The target was iron-regulated protein A (IrpA) from Synechococcus elongatus.

Target sequence: LITNQTIQGFVDQVVVPSYVSVAAGATQLEQALQTYQQAPTAANLEAARQAWRVARDRWEQTECFAFGPADSEGFDGAMDTWPIDRQGLKTAAAQPVEQREDSRKGFHAIEELLFAATEPTLSDRQHLVILATDLTKQAQGLVTRWQQASDQPAYRSVLLSAGSTDSAYPTLNAAGTEIVQGLVDSLSEVASEKIGGPLETQEPDRFESFVSRNTLSDLRNNWTGAWNVYRGQRSDGVAAGSLQQRLQQQHPVIAQQLDQQFATARQALWAIPEPIETNLASPRGKVAVLTAQTAIAAVSDTLERQVLPLVQ

Starting nanobody (VHH), numbered sequentially along the chain: EVQLLESGGGEVQPGGSLRLSCAASGFTFSSYAISWYRQAPGKQREWVSTIYTEGKTNYAESVKGRFTISRDNAKNTLYLQMSSLRAEDTAVYYCAADTYEYWSEDSYDYWGQGTLVTVKP

Folding the sequences together gives this model.
Amino acid sequence: LITNQTIQGFVDQVVVPSYVSVAAGATQLEQALQTYQQAPTAANLEAARQAWRVARDRWEQTECFAFGPADSEGFDGAMDTWPIDRQGLKTAAAQPVEQREDSRKGFHAIEELLFAATEPTLSDRQHLVILATDLTKQAQGLVTRWQQASDQPAYRSVLLSAGSTDSAYPTLNAAGTEIVQGLVDSLSEVASEKIGGPLETQEPDRFESFVSRNTLSDLRNNWTGAWNVYRGQRSDGVAAGSLQQRLQQQHPVIAQQLDQQFATARQALWAIPEPIETNLASPRGKVAVLTAQTAIAAVSDTLERQVLPLVQ
Amino acid sequence: EVQLLESGGGEVQPGGSLRLSCAASGFTFSSYAISWYRQAPGKQREWVSTIYTEGKTNYAESVKGRFTISRDNAKNTLYLQMSSLRAEDTAVYYCAADTYEYWSEDSYDYWGQGTLVTVKP
Repeated sequence: LITNQTIQGFVDQVVVPSYVSVAAGATQLEQALQTYQQAPTAANLEAARQAWRVARDRWEQTECFAFGPADSEGFDGAMDTWPIDRQGLKTAAAQPVEQREDSRKGFHAIEELLFAATEPTLSDRQHLVILATDLTKQAQGLVTRWQQASDQPAYRSVLLSAGSTDSAYPTLNAAGTEIVQGLVDSLSEVASEKIGGPLETQEPDRFESFVSRNTLSDLRNNWTGAWNVYRGQRSDGVAAGSLQQRLQQQHPVIAQQLDQQFATARQALWAIPEPIETNLASPRGKVAVLTAQTAIAAVSDTLERQVLPLVQ
Repeated sequence: EVQLLESGGGEVQPGGSLRLSCAASGFTFSSYAISWYRQAPGKQREWVSTIYTEGKTNYAESVKGRFTISRDNAKNTLYLQMSSLRAEDTAVYYCAADTYEYWSEDSYDYWGQGTLVTVKP
């Protein structure tokens, strides 16, 4: 099922361009916050808030390939730890950001300072620039870890060496297992934790991006990231050698089922009224959220029960 | 409003060089990461290179070492210096401001019309 073309396309057409897109969003956010700090107008605040949402959208498309450097080398922790330490964040402004615990930096620390009040204070605006500079450094560092060797090989090289005796992936199927497991874990987390937690408890502040009301966008971008990995590309169509194409060739019934399940999950996610945080309380909102949860779980279940065995 | 205009495409022999330009207007050019994308006939659009606001650059592996992205903020112009061109580099090349991946109510895609690069077989 998995070929060298499958792995190369995953890295070169999905992973690296996605992390470059995150880094571009982070630099835009940093620039918008610098502008807001220098000229704290309502328009500049809205531009900074929108830049945060754009960077967040791009980041959320990378969740299903957080294995490797994002996870093991602390980038995900530095960029996306939630919940944050709100009290510690208030006292951390003078502390060098590289010395802080993960709960005092990253996307959700920026979210708190940027969205929780009607407008940030002068101290907040200065702190936001510090946080965004670090976010940019982390996002660019993640691209570097995938593309450039240093003390450790570029992670692209680790995956492309699958099947050699010195690789972390002793077979092509070992690399394929990691890729498919990433899809399973991401979509399962969306269904069981990101949707399931707030739905079960009926507590809207259990949604990860409650402060900015961005959680539905996060979930839609999680779906989009998984869809891109499955298709082997970020644009329309099906990439040559992709998981989708290989399944269409070798297991067409499974491929047809997955294609339909992805489409059904997308339709259900985009049918949830915005914002998910306030619409959870209504009977219509609860039905829409439950429908999306069930549809996303079905994708994850098919990947786990029918596709994973094919790469083991 | 936002306008991106690519130029500099043409026919070239294998191993040859071309320099593409992208003239930008309608936004504060220096405040955005800017990228090149390309689309070969019958294929999907693919990312080629990005230059960030501070000047750092990243390249797709297929072009690394052969292409150089640069920007001139005073002229609101993005460049792509292409060398050691191969048949597989034949494509329409587009520049995209980072705002093009940004959601909007009216449009999600601020791409120019592109400039065709043909590398003869």

All structures and effects on binding described here are a prediction model's estimates, presumably reasonable but never measured.

The first variant carried Y102L in CDR3, which, from what the model said, likely had no effect on binding. Y102 had rested against target Q50, whereas leucine found no steady partner. The pose shifted, and binder Q44 gained hydrogen bonds to target S235 and D236, which may have offset the loss. The starting design remained the reference, the design on which each variant was built and against which it was judged.

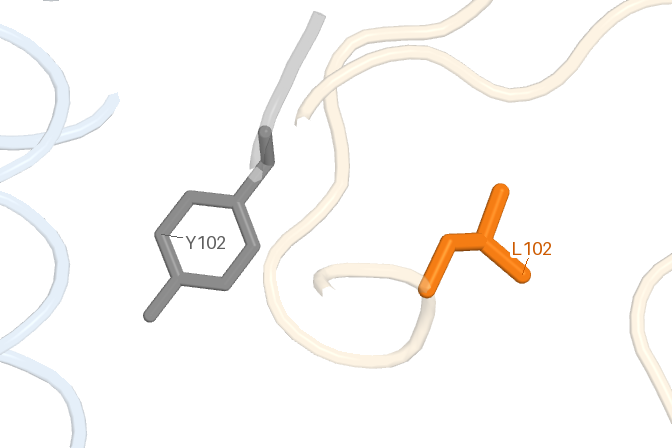
Y102L with the old binder overlaid on the new pose, the old side chain gray and the new one orange; target residues, blue in close-ups, are too distant to be drawn here. These views use one predicted model apiece and draw its polar contacts as dashes; the text goes by what most predictions agree on, which may be fewer bonds.

In the E54Y variant, the predicted interaction with the target was greatly weakened. E54, in CDR2, had formed a hydrogen bond with target Q140, but with tyrosine there the binder could not be placed reliably. The aromatic ring may have been too bulky for the site, and it was not kept.

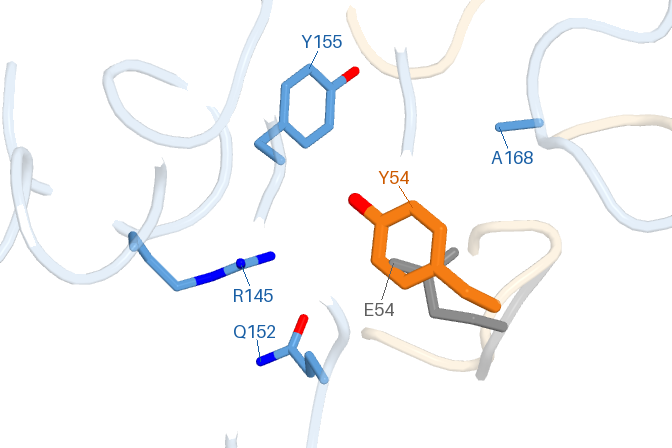
E54Y with the old binder overlaid on the new pose, showing target R145, Q152, Y155 and A168.

The model suggested that E54T left affinity for the target much higher than before. Threonine gave up the hydrogen bond to target Q140 and settled against target T27 and Q31. Elsewhere, binder E61 gained a hydrogen bond to the backbone of target A149, and binder D109 a salt bridge with target R234. A short, uncharged side chain probably fitted this helical surface better than glutamate or tyrosine, letting the whole binder seat more closely. This variant became the reference.

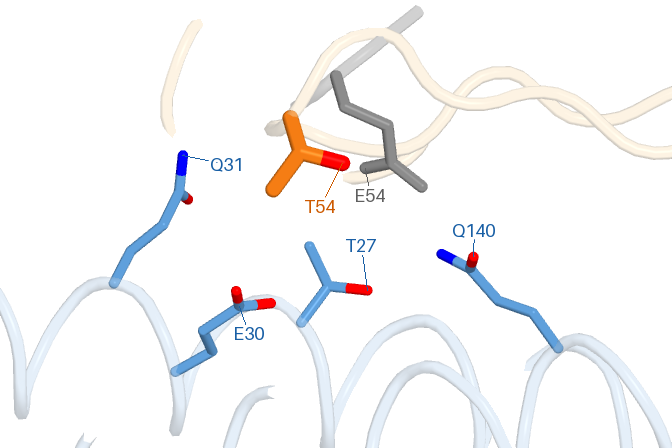
E54T with target T27, E30, Q31 and Q140.

For predicted binding, the neighboring substitution T53Y was very harmful. T53 had hydrogen-bonded to target Q31 through both backbone and side chain. Tyrosine instead lay against target T27 and Q31 and reached Q34 with a hydrogen bond. Although some contacts appeared elsewhere, binder Y52 lost its packing with target A24, and binder T54 with target T27. The ring apparently made room for itself at its neighbors' expense, and the reference was unchanged.

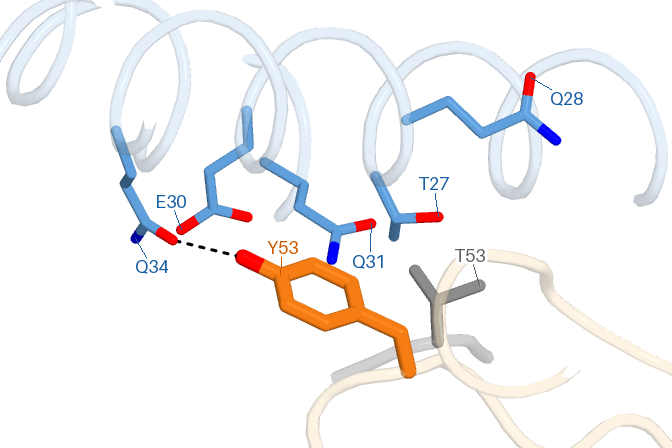
T53Y with target T27, Q28, E30, Q31 and Q34.

According to the model, E105W in CDR3 likely made no difference to binding. Glutamate had formed a salt bridge with target R266 and touched W270. Tryptophan lost the bridge but spread across target S217, R220, N221 and W270, while other CDR3 residues gained polar contacts. The broader packing may simply have balanced the loss of a favorable charge pair. E105 was retained.

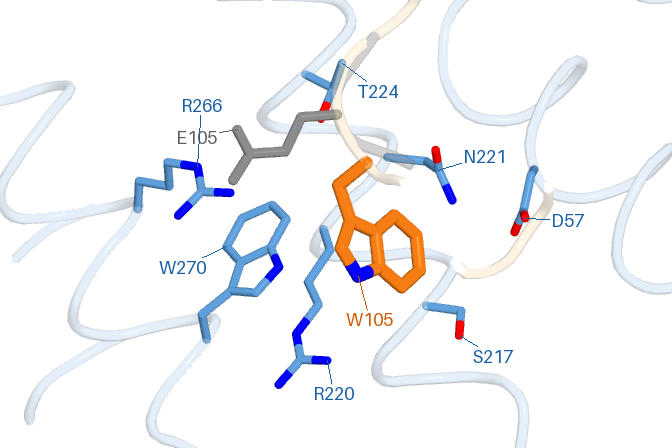
E105W with target residues including S217, R220, N221, R266 and W270.

In the Y52T variant, the modelled interaction was severely weakened. This CDR2 tyrosine had covered target A23, A24, T27 and Q140, and its replacement left the model without a dependable binding arrangement. Alanines on a helix leave a shallow surface well suited to an aromatic ring, and threonine was probably too small to cover it. Y52 stayed.

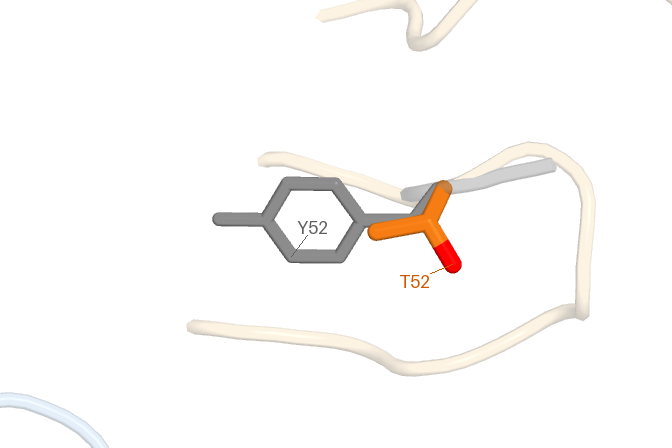
Y52T with the old binder overlaid on the new pose and no target residue near enough to be drawn.

The model suggested that T53S left affinity slightly higher than before. Serine preserved the side-chain hydrogen bond to target Q31 and added no new contact, so the contacts did not explain the gain. One possibility is that the hydroxyl group did the useful work, while threonine's extra methyl group slightly hindered the fit. The variant, carrying T53S and E54T, became the reference.

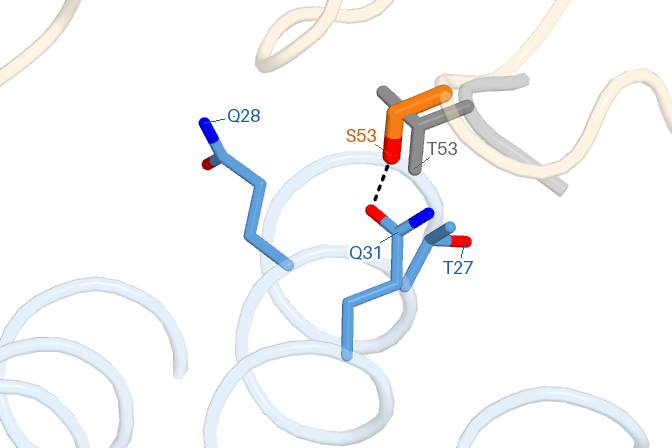
T53S with target T27, Q28 and Q31.

For binding as computed, W103L in CDR3 was highly detrimental. Tryptophan had only grazed target D57 in the reference, yet with leucine the binder's position became uncertain. So slight a contact could not account for so large an effect. The indole may have supported the shape of the loop, or made interactions that this structure understated. The substitution was discarded.

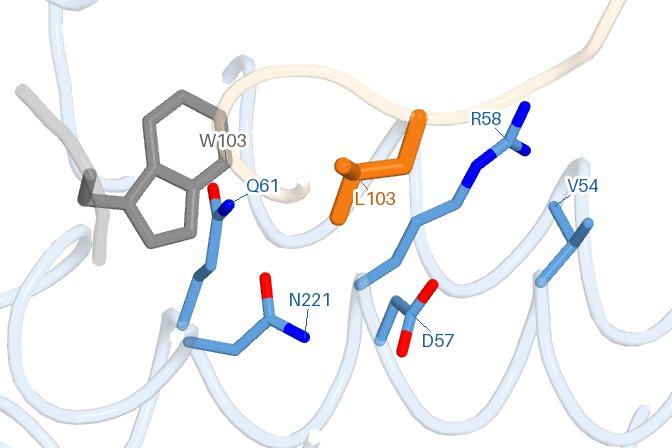
W103L with the old binder overlaid on the new pose, showing target V54, D57, R58, Q61 and N221.

From what the model said, K56G in CDR2 likely diminished binding. Lysine had lain against target Q140, which glycine scarcely reached. Contacts also rearranged farther away: binder D98, for example, lost a hydrogen bond to target S21 and gained packing with target A24. Glycine both removes the side chain and loosens the backbone, and either could have been costly. The reference kept K56.

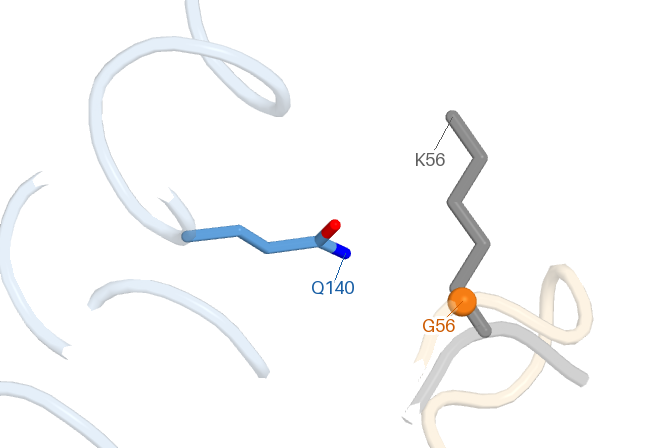
K56G with target Q140.

In the K56A variant, the predicted interaction was preserved. Alanine, like glycine, made only marginal contact with target Q140, so lost lysine packing was unlikely to be the whole reason that glycine fared worse. The comparison pointed toward backbone flexibility, although new contacts, including a salt bridge between binder D106 and target R266, may also have compensated here. Alanine offered no clear advantage and was not adopted.

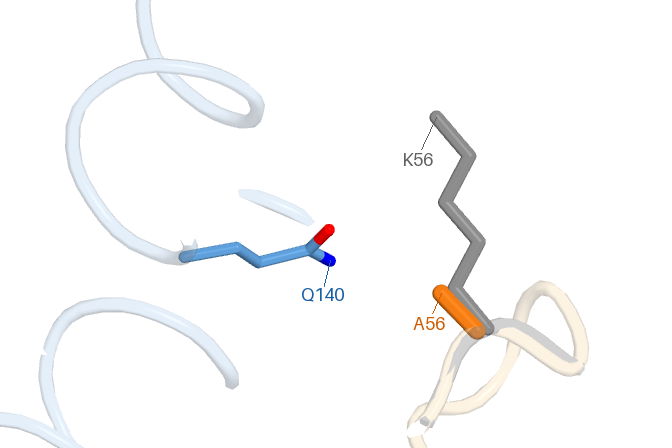
K56A with target Q140.

The model indicated that K56S left affinity a little higher than before. Serine replaced lysine's packing against target Q140 with a hydrogen bond to the same residue. A glutamine amide can both donate and accept hydrogen bonds, which makes it a natural partner for a hydroxyl group and may explain why serine helped where alanine did not. K56S joined T53S and E54T in the new reference.

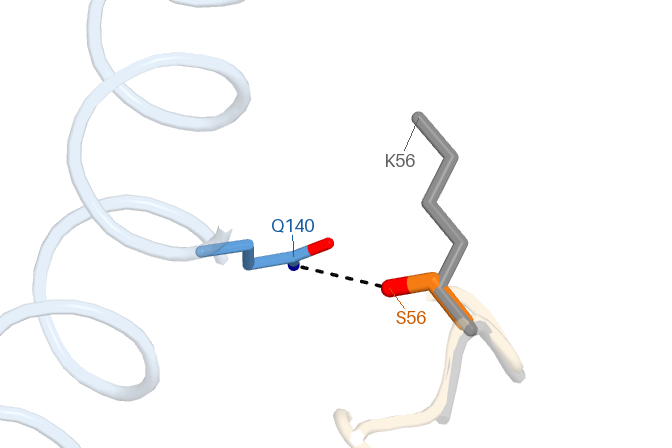
K56S with target Q140.

For expected binding, S56L was strongly unfavorable. Leucine could not keep the hydrogen bond and hardly met target Q140. Nearby, the hydrogen bonds from the backbone of binder S53 to target Q31 and from binder N58 to target T144 disappeared, and gains elsewhere did not make up for them. Size alone was an unlikely cause, since the longer lysine had been tolerated. More plausibly, a branched, nonpolar side chain unsettled CDR2 at this polar site. S56 was retained.

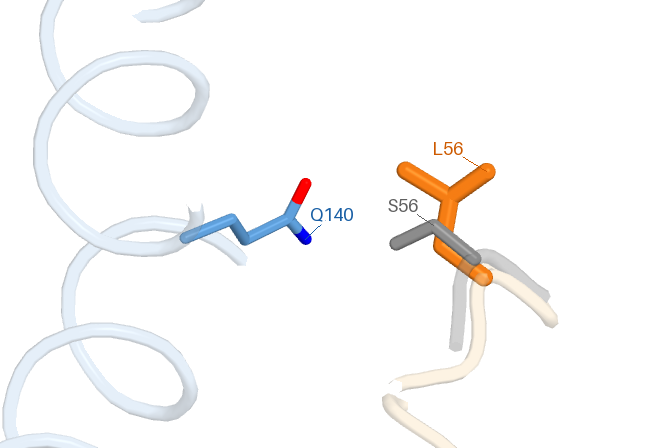
S56L with target Q140.

By the model's account, S53H likely reduced binding. Serine had engaged target Q31 through backbone and side chain, whereas histidine hydrogen-bonded to target T27 and Q31 and pressed against both, as well as Q28. However, binder T54 lost its packing with target T27 and Q31, and binder S31 its backbone hydrogen bond to target Q28. As with tyrosine at this position, a ring seemed to gain contacts by displacing those around it. The reference stood.

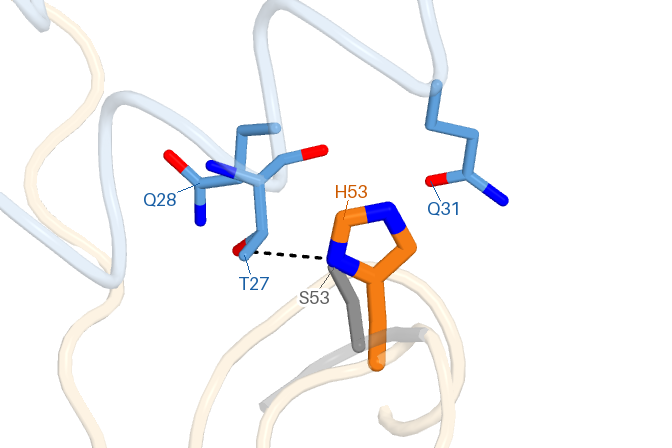
S53H with target T27, Q28 and Q31.

In the W103H variant, the computed interaction was essentially maintained. In this reference, W103 nestled among target D57, R220, N221 and W270, with a backbone hydrogen bond to D57. Histidine kept that bond and exchanged the packing for contact with target R53 and side-chain hydrogen bonds to target D57 and S217. Histidine and tryptophan both offer a flat ring with a hydrogen-bond donor, which could explain why they served where leucine did not. The substitution was not carried forward.

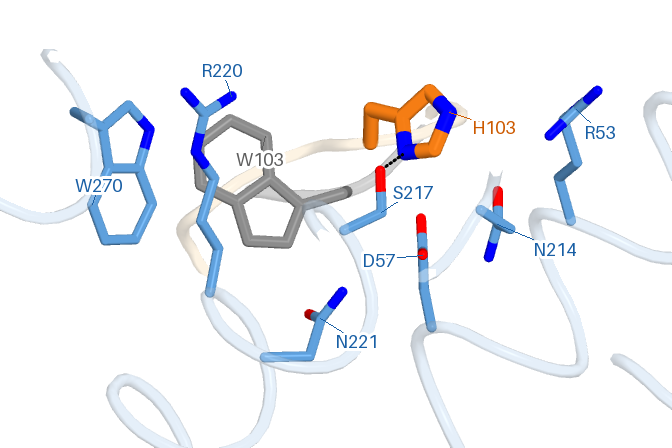
W103H with target R53, D57, N214, S217, R220, N221 and W270.

The best design overall combined T53S, E54T and K56S, and was predicted to bind far better than the starting nanobody.

Final sequence: EVQLLESGGGEVQPGGSLRLSCAASGFTFSSYAISWYRQAPGKQREWVSTIYSTGSTNYAESVKGRFTISRDNAKNTLYLQMSSLRAEDTAVYYCAADTYEYWSEDSYDYWGQGTLVTVKP

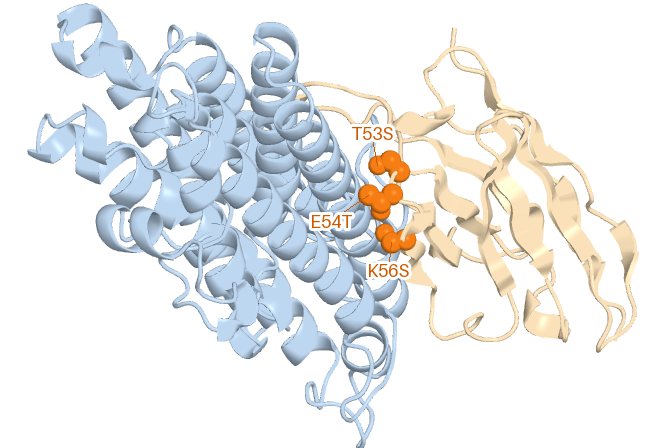
The final complex, with the target pale blue, the binder pale orange and the side chains of S53, T54 and S56 as orange spheres.

Taken together, the predictions favored a CDR2 with an aromatic anchor followed by small polar residues. Binder Y52 covered the patch formed by target A23, A24, T27 and Q140. Threonine at binder position 54, against target T27 and Q31, gave the largest gain, while serines at 53 and 56, hydrogen-bonded to target Q31 and Q140 respectively, each added a little. In CDR3, position 103 appeared to need a ring such as tryptophan or histidine near target D57, whereas position 102 tolerated leucine and 105 tolerated tryptophan.

The final modelled interface also included hydrophobic packing of binder W47 against target V16, V20 and V143, and salt bridges from binder E46, D98 and D109 to target R156, R58 and R234 respectively, although no variant tested these positions. The predictions argued against shrinking Y52 to threonine, placing rings at binder positions 53 or 54, and using glycine at 56 or leucine at 56 or 103. They favored side chains that fitted while leaving their neighbors' contacts intact.